The starting design is a 79-residue minibinder, modeled against a protein-tyrosine phosphatase of the PTPc superfamily from Psychroflexus torquis.

Target sequence: MQLFEVSKINNCRIYISSCPEVSENGSIKLPKFNDLEIVLISLLENREAKFLKLEDESEEAKKVYSEFIHFPIPDMGIPVYKDFVTFIDLMFFKTQHSKKIIIHCKHGIGRSGLIALGLMVKDGSDLIESIKKISKIRGYDIPQSRSQRKLLSYYATNRNKT

Starting design: MLNRWFSARVFRIFLDAKDDRARRLGLRSRTAVRLARQMRRLANSEPSSEEEHERNYRLFLRLYRQLDALLARLRRRRQ

Computed backbone of the complex, before any changes:
Amino acid sequence: MQLFEVSKINNCRIYISSCPEVSENGSIKLPKFNDLEIVLISLLENREAKFLKLEDESEEAKKVYSEFIHFPIPDMGIPVYKDFVTFIDLMFFKTQHSKKIIIHCKHGIGRSGLIALGLMVKDGSDLIESIKKISKIRGYDIPQSRSQRKLLSYYATNRNKT
Amino acid sequence: MLNRWFSARVFRIFLDAKDDRARRLGLRSRTAVRLARQMRRLANSEPSSEEEHERNYRLFLRLYRQLDALLARLRRRRQ
Repeated sequence: MQLFEVSKINNCRIYISSCPEVSENGSIKLPKFNDLEIVLISLLENREAKFLKLEDESEEAKKVYSEFIHFPIPDMGIPVYKDFVTFIDLMFFKTQHSKKIIIHCKHGIGRSGLIALGLMVKDGSDLIESIKKISKIRGYDIPQSRSQRKLLSYYATNRNKT
Repeated sequence: MLNRWFSARVFRIFLDAKDDRARRLGLRSRTAVRLARQMRRLANSEPSSEEEHERNYRLFLRLYRQLDALLARLRRRRQ
């Protein structure tokens, strides 16, 4: 995993990342940290995880991190809007007790960037400035697709309607 | 994007992660069991109005906060 810290919300550092590396013998490589409250989030679809030899990622991650959450999103795609809003709310809430939240897809660009931008907007950041920040940190244009940009624009417009 | 109702599926994903963490840590708490049970009822509920939906959503988030804090506290007591 190559981790890119893109934001800090409360005392929680937010990372986007490529998927875990798998060694030649099939061992899933997960970075270890001194912090105890770390959440790993996989956005891989099940078929992707199987192709990448990550079927056991959940069990391996639970040995090293406090929680593992699987929230599949199609590559270059988006979740259903209410799933996105609910997911961002609960993740944002977890920033109160977690030291690190690591969000990965395959490359740690498009889908990971979508979720990270959602969190930054929920935290009150301007969407356009957040896009510039995350894109500079990662070295690629984020979001990667028009549907992802449209989702984020709609979310930013409606985030304060309670 | 026509519906502002909470996602029961996402609520269950996060609640399952908490249950799994409690199990892995060997933690037992009647308060944690009650909180998780109430949250599952909310996640499986079928609100009949926008007001009921919003109330249930806010209640779920409040209970999740309490459960998260309780589990963190119980873990510190073990270690």

The binder rests mainly on its first and third helices. Its Val10, Phe11, Phe14, Leu61 and Tyr64 cover a largely nonpolar patch around the target's Phe87 and Leu90. Nearby, binder Arg9, Asp20 and Arg21 form salt bridges with target Asp83, Lys62 and the Glu37/Glu67 pair, respectively. All structures here are computed, and every verdict on binding is a prediction from the modeled interface, not a measurement.

Each round makes substitutions in the binder and compares the result with the reference, the best design so far.

## Round 1: positions 6 and 17

Problem: What does Phe6→Gln + Ala17→Phe do to the starting design?

Solution: The pair is predicted to destabilize the complex. Position 6, in the opening loop, only grazes the target either way. Phe17 packs against target Phe68, Ile69 and His70, where alanine hardly reached, but binder Phe11 loses target Leu90 and binder Phe14 loses target Lys94. The new ring may disturb neighboring packing, though neither substitution is tested alone.

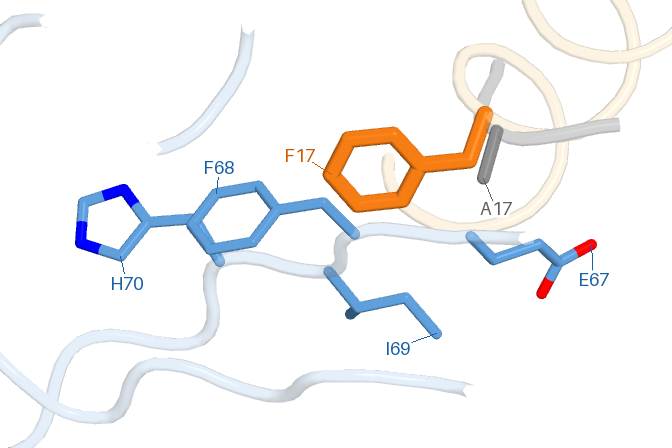
Ala17→Phe near target Phe68, Ile69 and His70, with the old side chain gray, the new one orange and target residues blue. Here and below, any dashes link polar atoms that lie close in one sampled model; the text goes by what most predictions agree on, which may be fewer bonds.

## Round 2: position 64

Problem: How does Tyr64→Ile, in helix 3, fare?

Solution: Predicted affinity is lower. Tyrosine lies against target Leu90 and Lys94, whereas isoleucine merely brushes Leu90 and Phe93. A shorter, branched side chain probably cannot cover the surface that a ring does.

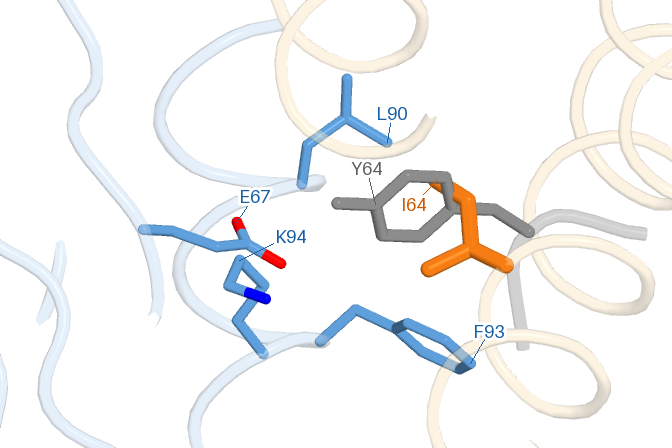
Tyr64→Ile with target Leu90, Phe93 and Lys94.

## Round 3: position 20

Problem: What follows from Asp20→Trp in helix 1?

Solution: The variant underperforms in silico. Tryptophan still touches target Lys62 but cannot replace aspartate's salt bridge to it, and binder Arg75 slips off target Leu36. Complementary charge seems more useful here than bulk.

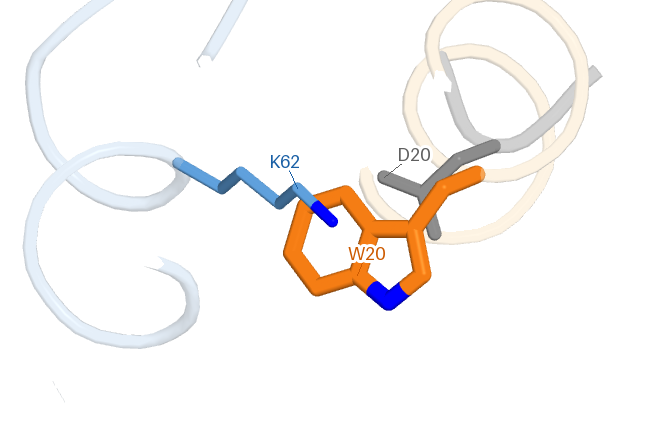
Asp20→Trp beside target Lys62.

## Round 4: positions 10 and 68

Problem: What is the effect of Val10→Ile + Asp68→Ser?

Solution: Predicted affinity is far lower, and the model cannot place the binder reliably. In the reference, Val10 nestles against target Asp83, Thr86 and Phe87, while Asp68 sits near the like-charged target Glu67. Without a trustworthy pose, contacts cannot explain the drop or assign it to either substitution.

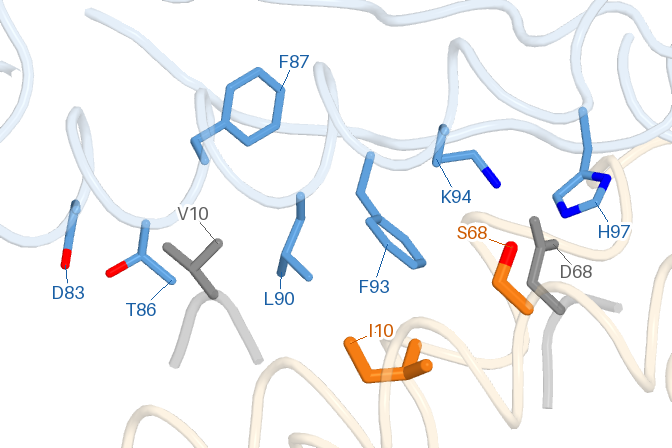
Val10→Ile + Asp68→Ser laid onto the earlier design's pose, with target Asp83, Thr86, Phe87 and Lys94.

## Round 5: position 65

Problem: Where does Arg65→Ala, in helix 3, leave the design?

Solution: It is predicted to stabilize the complex and becomes the reference. Alanine keeps arginine's contact with target Phe93, and binder Ala69 now meets target His97. Removing a long, charged side chain may let the helix settle against the target.

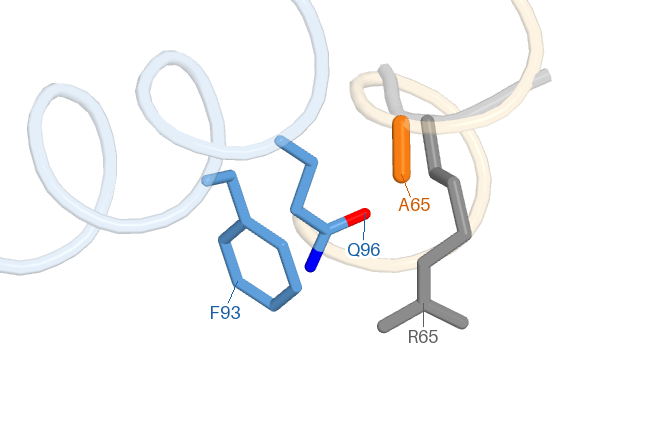
Arg65→Ala with target Phe93 and Gln96.

## Round 6: position 24

Problem: How does Arg24→Ile, in helix 1, compare?

Solution: Predicted affinity is essentially unchanged, so the reference stands. Both side chains lean on target Lys62, and binder Tyr64 gains a hydrogen bond to target Lys94. Arginine's charge appears dispensable here.

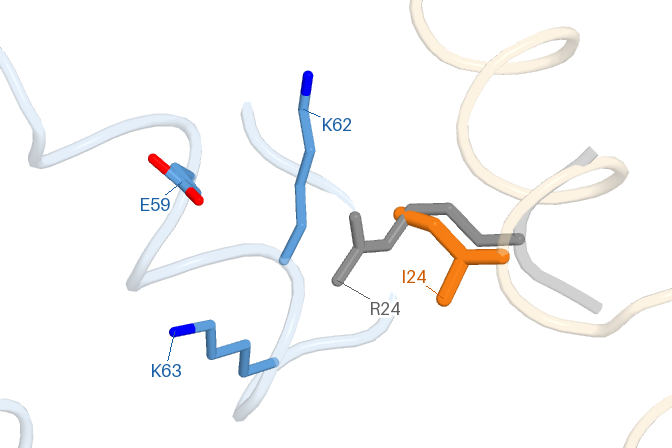
Arg24→Ile with target Glu59, Lys62 and Lys63.

## Round 7: position 60

Problem: What happens with Phe60→Met in helix 3?

Solution: The two designs perform alike in silico. Phenylalanine only skims target Leu90, and methionine makes no lasting contact. Binder Leu61 also loses Leu90, while binder Tyr64 gains a hydrogen bond to target Lys94. These shifts may be minor or may cancel.

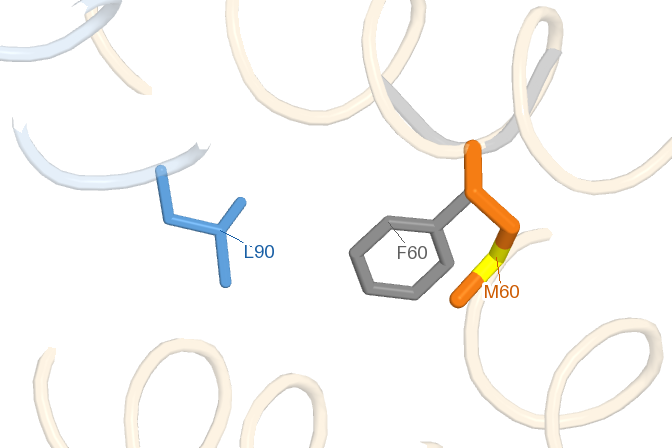
Phe60→Met near target Leu90.

## Round 8: position 7

Problem: What comes of Ser7→Glu in the opening loop?

Solution: Predicted stability holds level. Serine packs against target Lys82, Asp83 and Thr86 and hydrogen-bonds to the last two, whereas glutamate only brushes them. Binder Tyr57 gains contact with target Thr86, which may compensate, but the contacts do not clearly explain the tolerance.

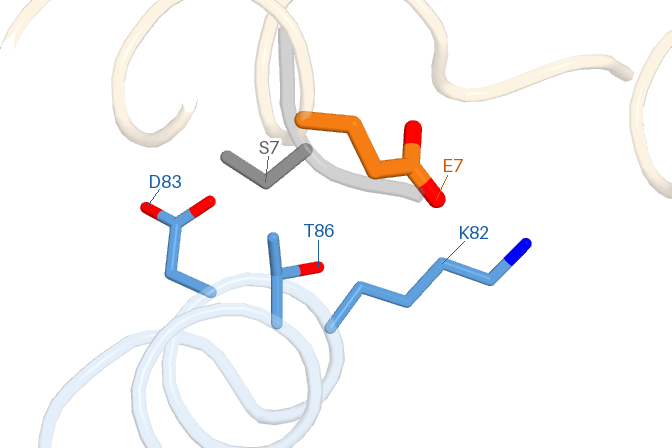
Ser7→Glu with target Lys82, Asp83 and Thr86.

## Round 9: position 14

Problem: How does the complex respond to Phe14→Leu in helix 1?

Solution: The substitution is predicted to destabilize it greatly. Leucine retains target Ile69, Phe87, Leu90 and Met91 but no longer reaches Lys94, and binder Arg21 loses its salt bridge to target Glu67. The broad ring probably fills this hydrophobic site more completely, so touching similar neighbors need not mean fitting equally well.

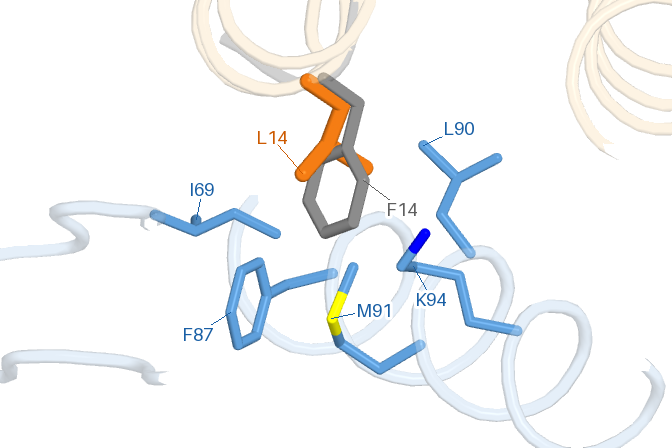
Phe14→Leu among target Ile69, Phe87, Leu90, Met91 and Lys94.

## Round 10: position 11

Problem: What does Phe11→Met, also in helix 1, bring?

Solution: It outperforms the reference in silico and replaces it. Methionine touches target Thr86 and Leu90 more lightly than phenylalanine did, while binder Trp5 gains packing against target Tyr81 and Tyr154. The benefit may be indirect, with a flexible side chain letting the nearby loop adjust.

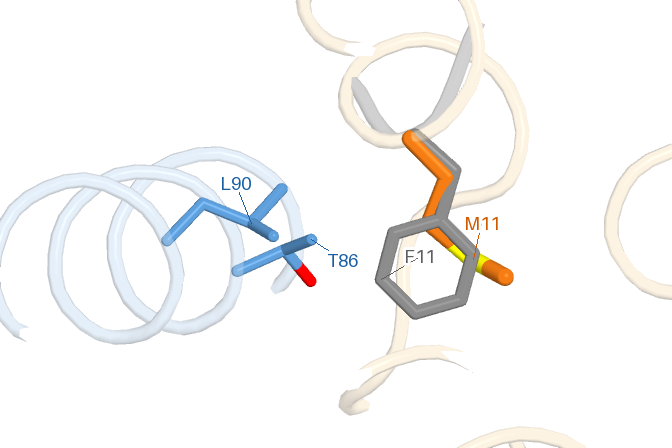
Phe11→Met with target Thr86 and Leu90.

## Round 11: position 10

Problem: How does Val10→Ile behave on its own?

Solution: Predicted affinity falls. Isoleucine keeps valine's neighbors and adds target Phe71, but binder Trp5 loses target Tyr81 and Tyr154. An extra methylene may be too much for a snug site. This could account for part of round 4's loss, although the reference has since changed.

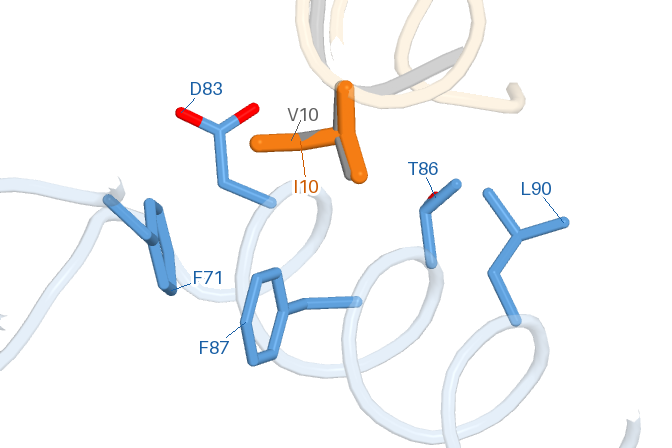
Val10→Ile with target Phe71, Asp83, Thr86 and Phe87.

## Round 12: positions 2 and 21

Problem: What results from Leu2→Ala + Arg21→Lys?

Solution: Predicted affinity is higher, and both substitutions are carried forward. Ala2, in the opening loop, gives up leucine's contact with target Thr162. Lys21, in helix 1, keeps the salt bridge to target Glu37 and still packs against Glu67, though without bridging to it. Binder Arg75 regains packing on target Leu36 and a salt bridge to Glu37. That rearrangement may help, but neither substitution can be credited alone.

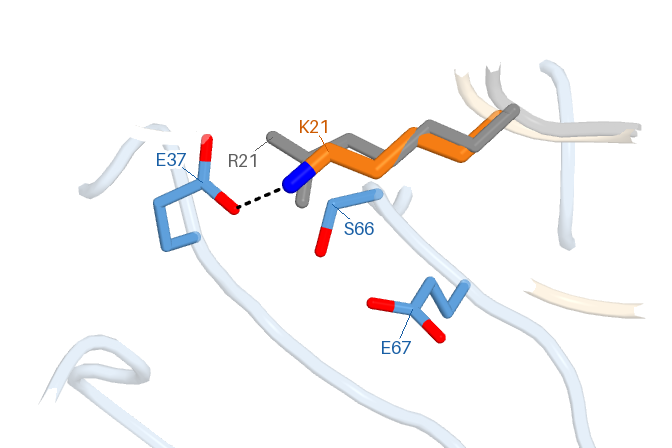
Arg21→Lys with target Glu37, Ser66 and Glu67.

## Round 13: position 5

Problem: What does Trp5→Met do in the opening loop?

Solution: It makes little difference in silico. In this reference, tryptophan only grazes target Lys82, Val85 and Thr86, as does methionine. The tyrosine packing seen in round 10 therefore looks like a passing feature of the loop.

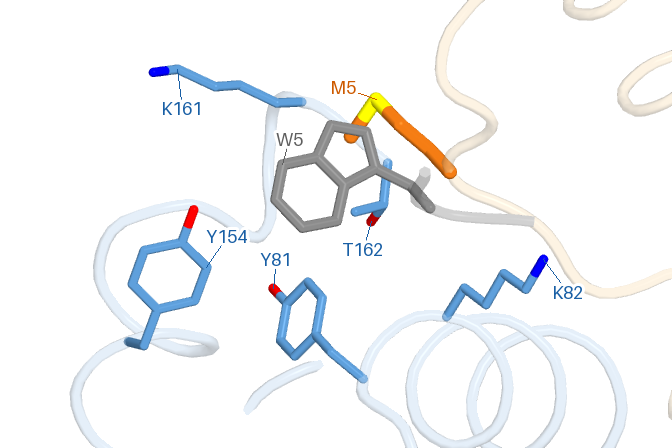
Trp5→Met near target Tyr81, Lys82 and Tyr154.

## Round 14: position 8

Problem: How does Ala8→Ser, at the start of helix 1, turn out?

Solution: Predicted affinity stays about the same. Neither residue keeps contact with the target, so the added hydroxyl presumably has no partner there.

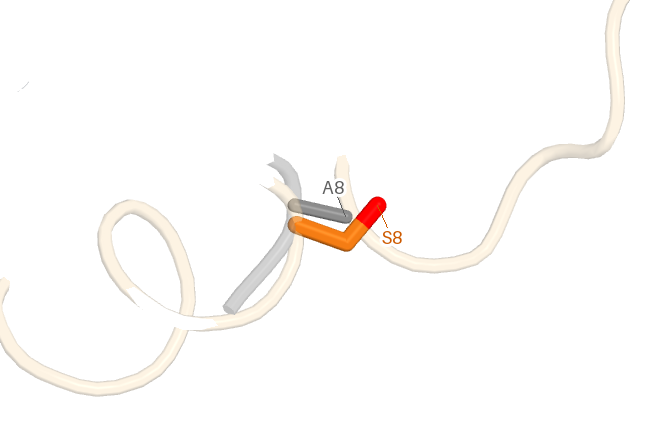
Ala8→Ser, with no target residue close enough to draw.

## Round 15: position 51

Problem: What is the outcome of Glu51→Ala in helix 3?

Solution: The variant matches the reference in silico. Neither side chain engages the target, which likely explains why removing the charge matters so little.

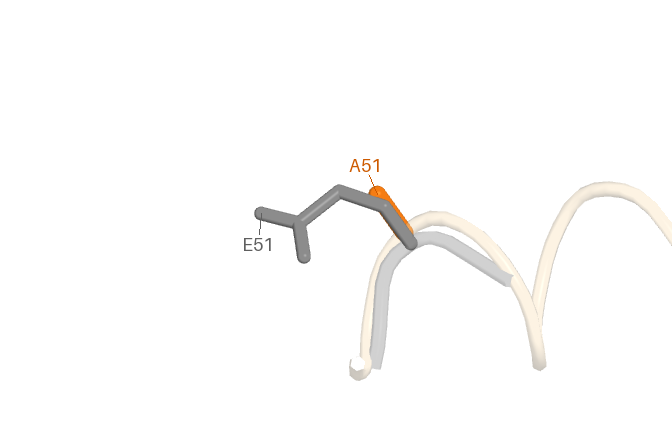
Glu51→Ala, with no target residue near enough to show.

## Round 16: positions 34 and 64

Problem: How does Arg34→Glu + Tyr64→Phe compare?

Solution: No appreciable change in stability is predicted. Position 34, in helix 2, stays clear of the target with either charge. Phe64 preserves tyrosine's packing on target Leu90, Phe93 and Lys94. Together with round 2, this suggests that the ring matters more than its hydroxyl.

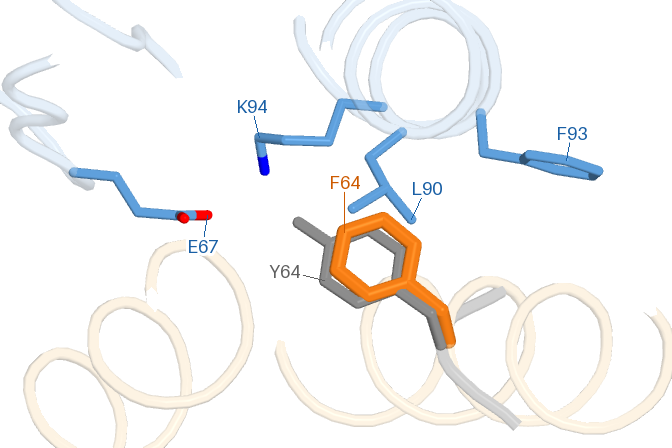
Tyr64→Phe with target Leu90, Phe93 and Lys94.

## Round 17: position 24

Problem: What follows from Arg24→Trp?

Solution: The variant underperforms by a wide margin in silico. In this reference, arginine hydrogen-bonds to the backbone of target Lys62 and Ser66, whereas tryptophan only packs against Lys62 and Lys63. Binder Lys21 abandons target Glu37 and Glu67 for the backbone of Lys62 and Tyr65, and binder Arg75 loses a hydrogen bond to target Leu36. Since isoleucine was tolerated, the likelier cause is the bulky ring disrupting this polar network, more than the loss of arginine itself.

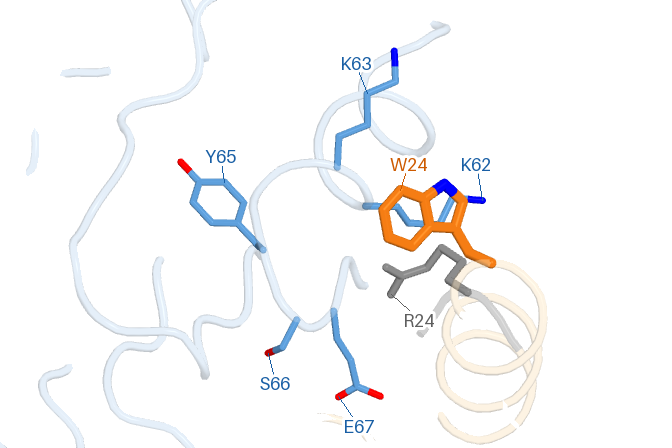
Arg24→Trp with target Lys62, Lys63, Tyr65, Ser66 and Glu67.

## The final design

The best design is that of round 12, carrying Leu2→Ala + Phe11→Met + Arg21→Lys + Arg65→Ala. Its predicted affinity is far higher than that of the start, and its interface is modeled with confidence.

Final design: MANRWFSARVMRIFLDAKDDKARRLGLRSRTAVRLARQMRRLANSEPSSEEEHERNYRLFLRLYAQLDALLARLRRRRQ

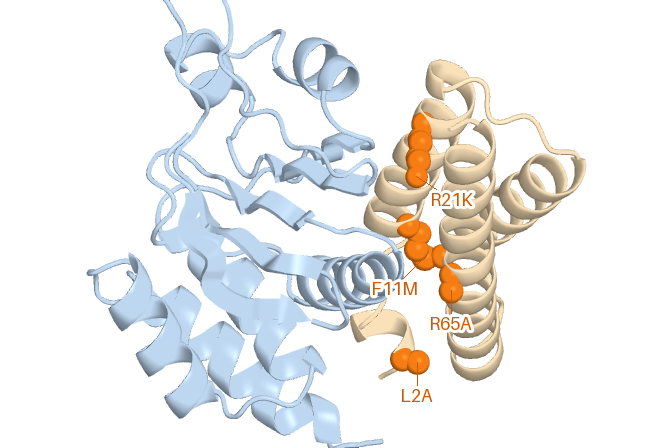
The final complex, with the target pale blue, the binder pale orange and side chains that differ from the start as orange spheres.

## What this target wants

The predictions favor a closely fitted hydrophobic center. Binder position 14 prefers phenylalanine against target Ile69, Phe87, Leu90 and Met91, and position 64 prefers an aromatic ring over target Leu90, Phe93 and Lys94. Around these, more bulk is not favored: valine beats isoleucine at 10, methionine beats phenylalanine at 11, and alanine beats arginine at 65, facing target Phe93.

At the rim, the favored design pairs charges. Binder Asp20 meets target Lys62, and binder Lys21 and Arg75 meet target Glu37. Binder Arg9 and Lys18 bridge to target Asp83 and Glu67, though neither was varied. Binder positions 5, 7, 8, 34, 51 and 60 tolerate the substitutions tried, with no predicted gain.

The predictions argue against replacing the rings at 14 and 64 with smaller aliphatic side chains, enlarging Val10, or placing tryptophan at 20 or 24, where an added contact can come at the expense of polar interactions.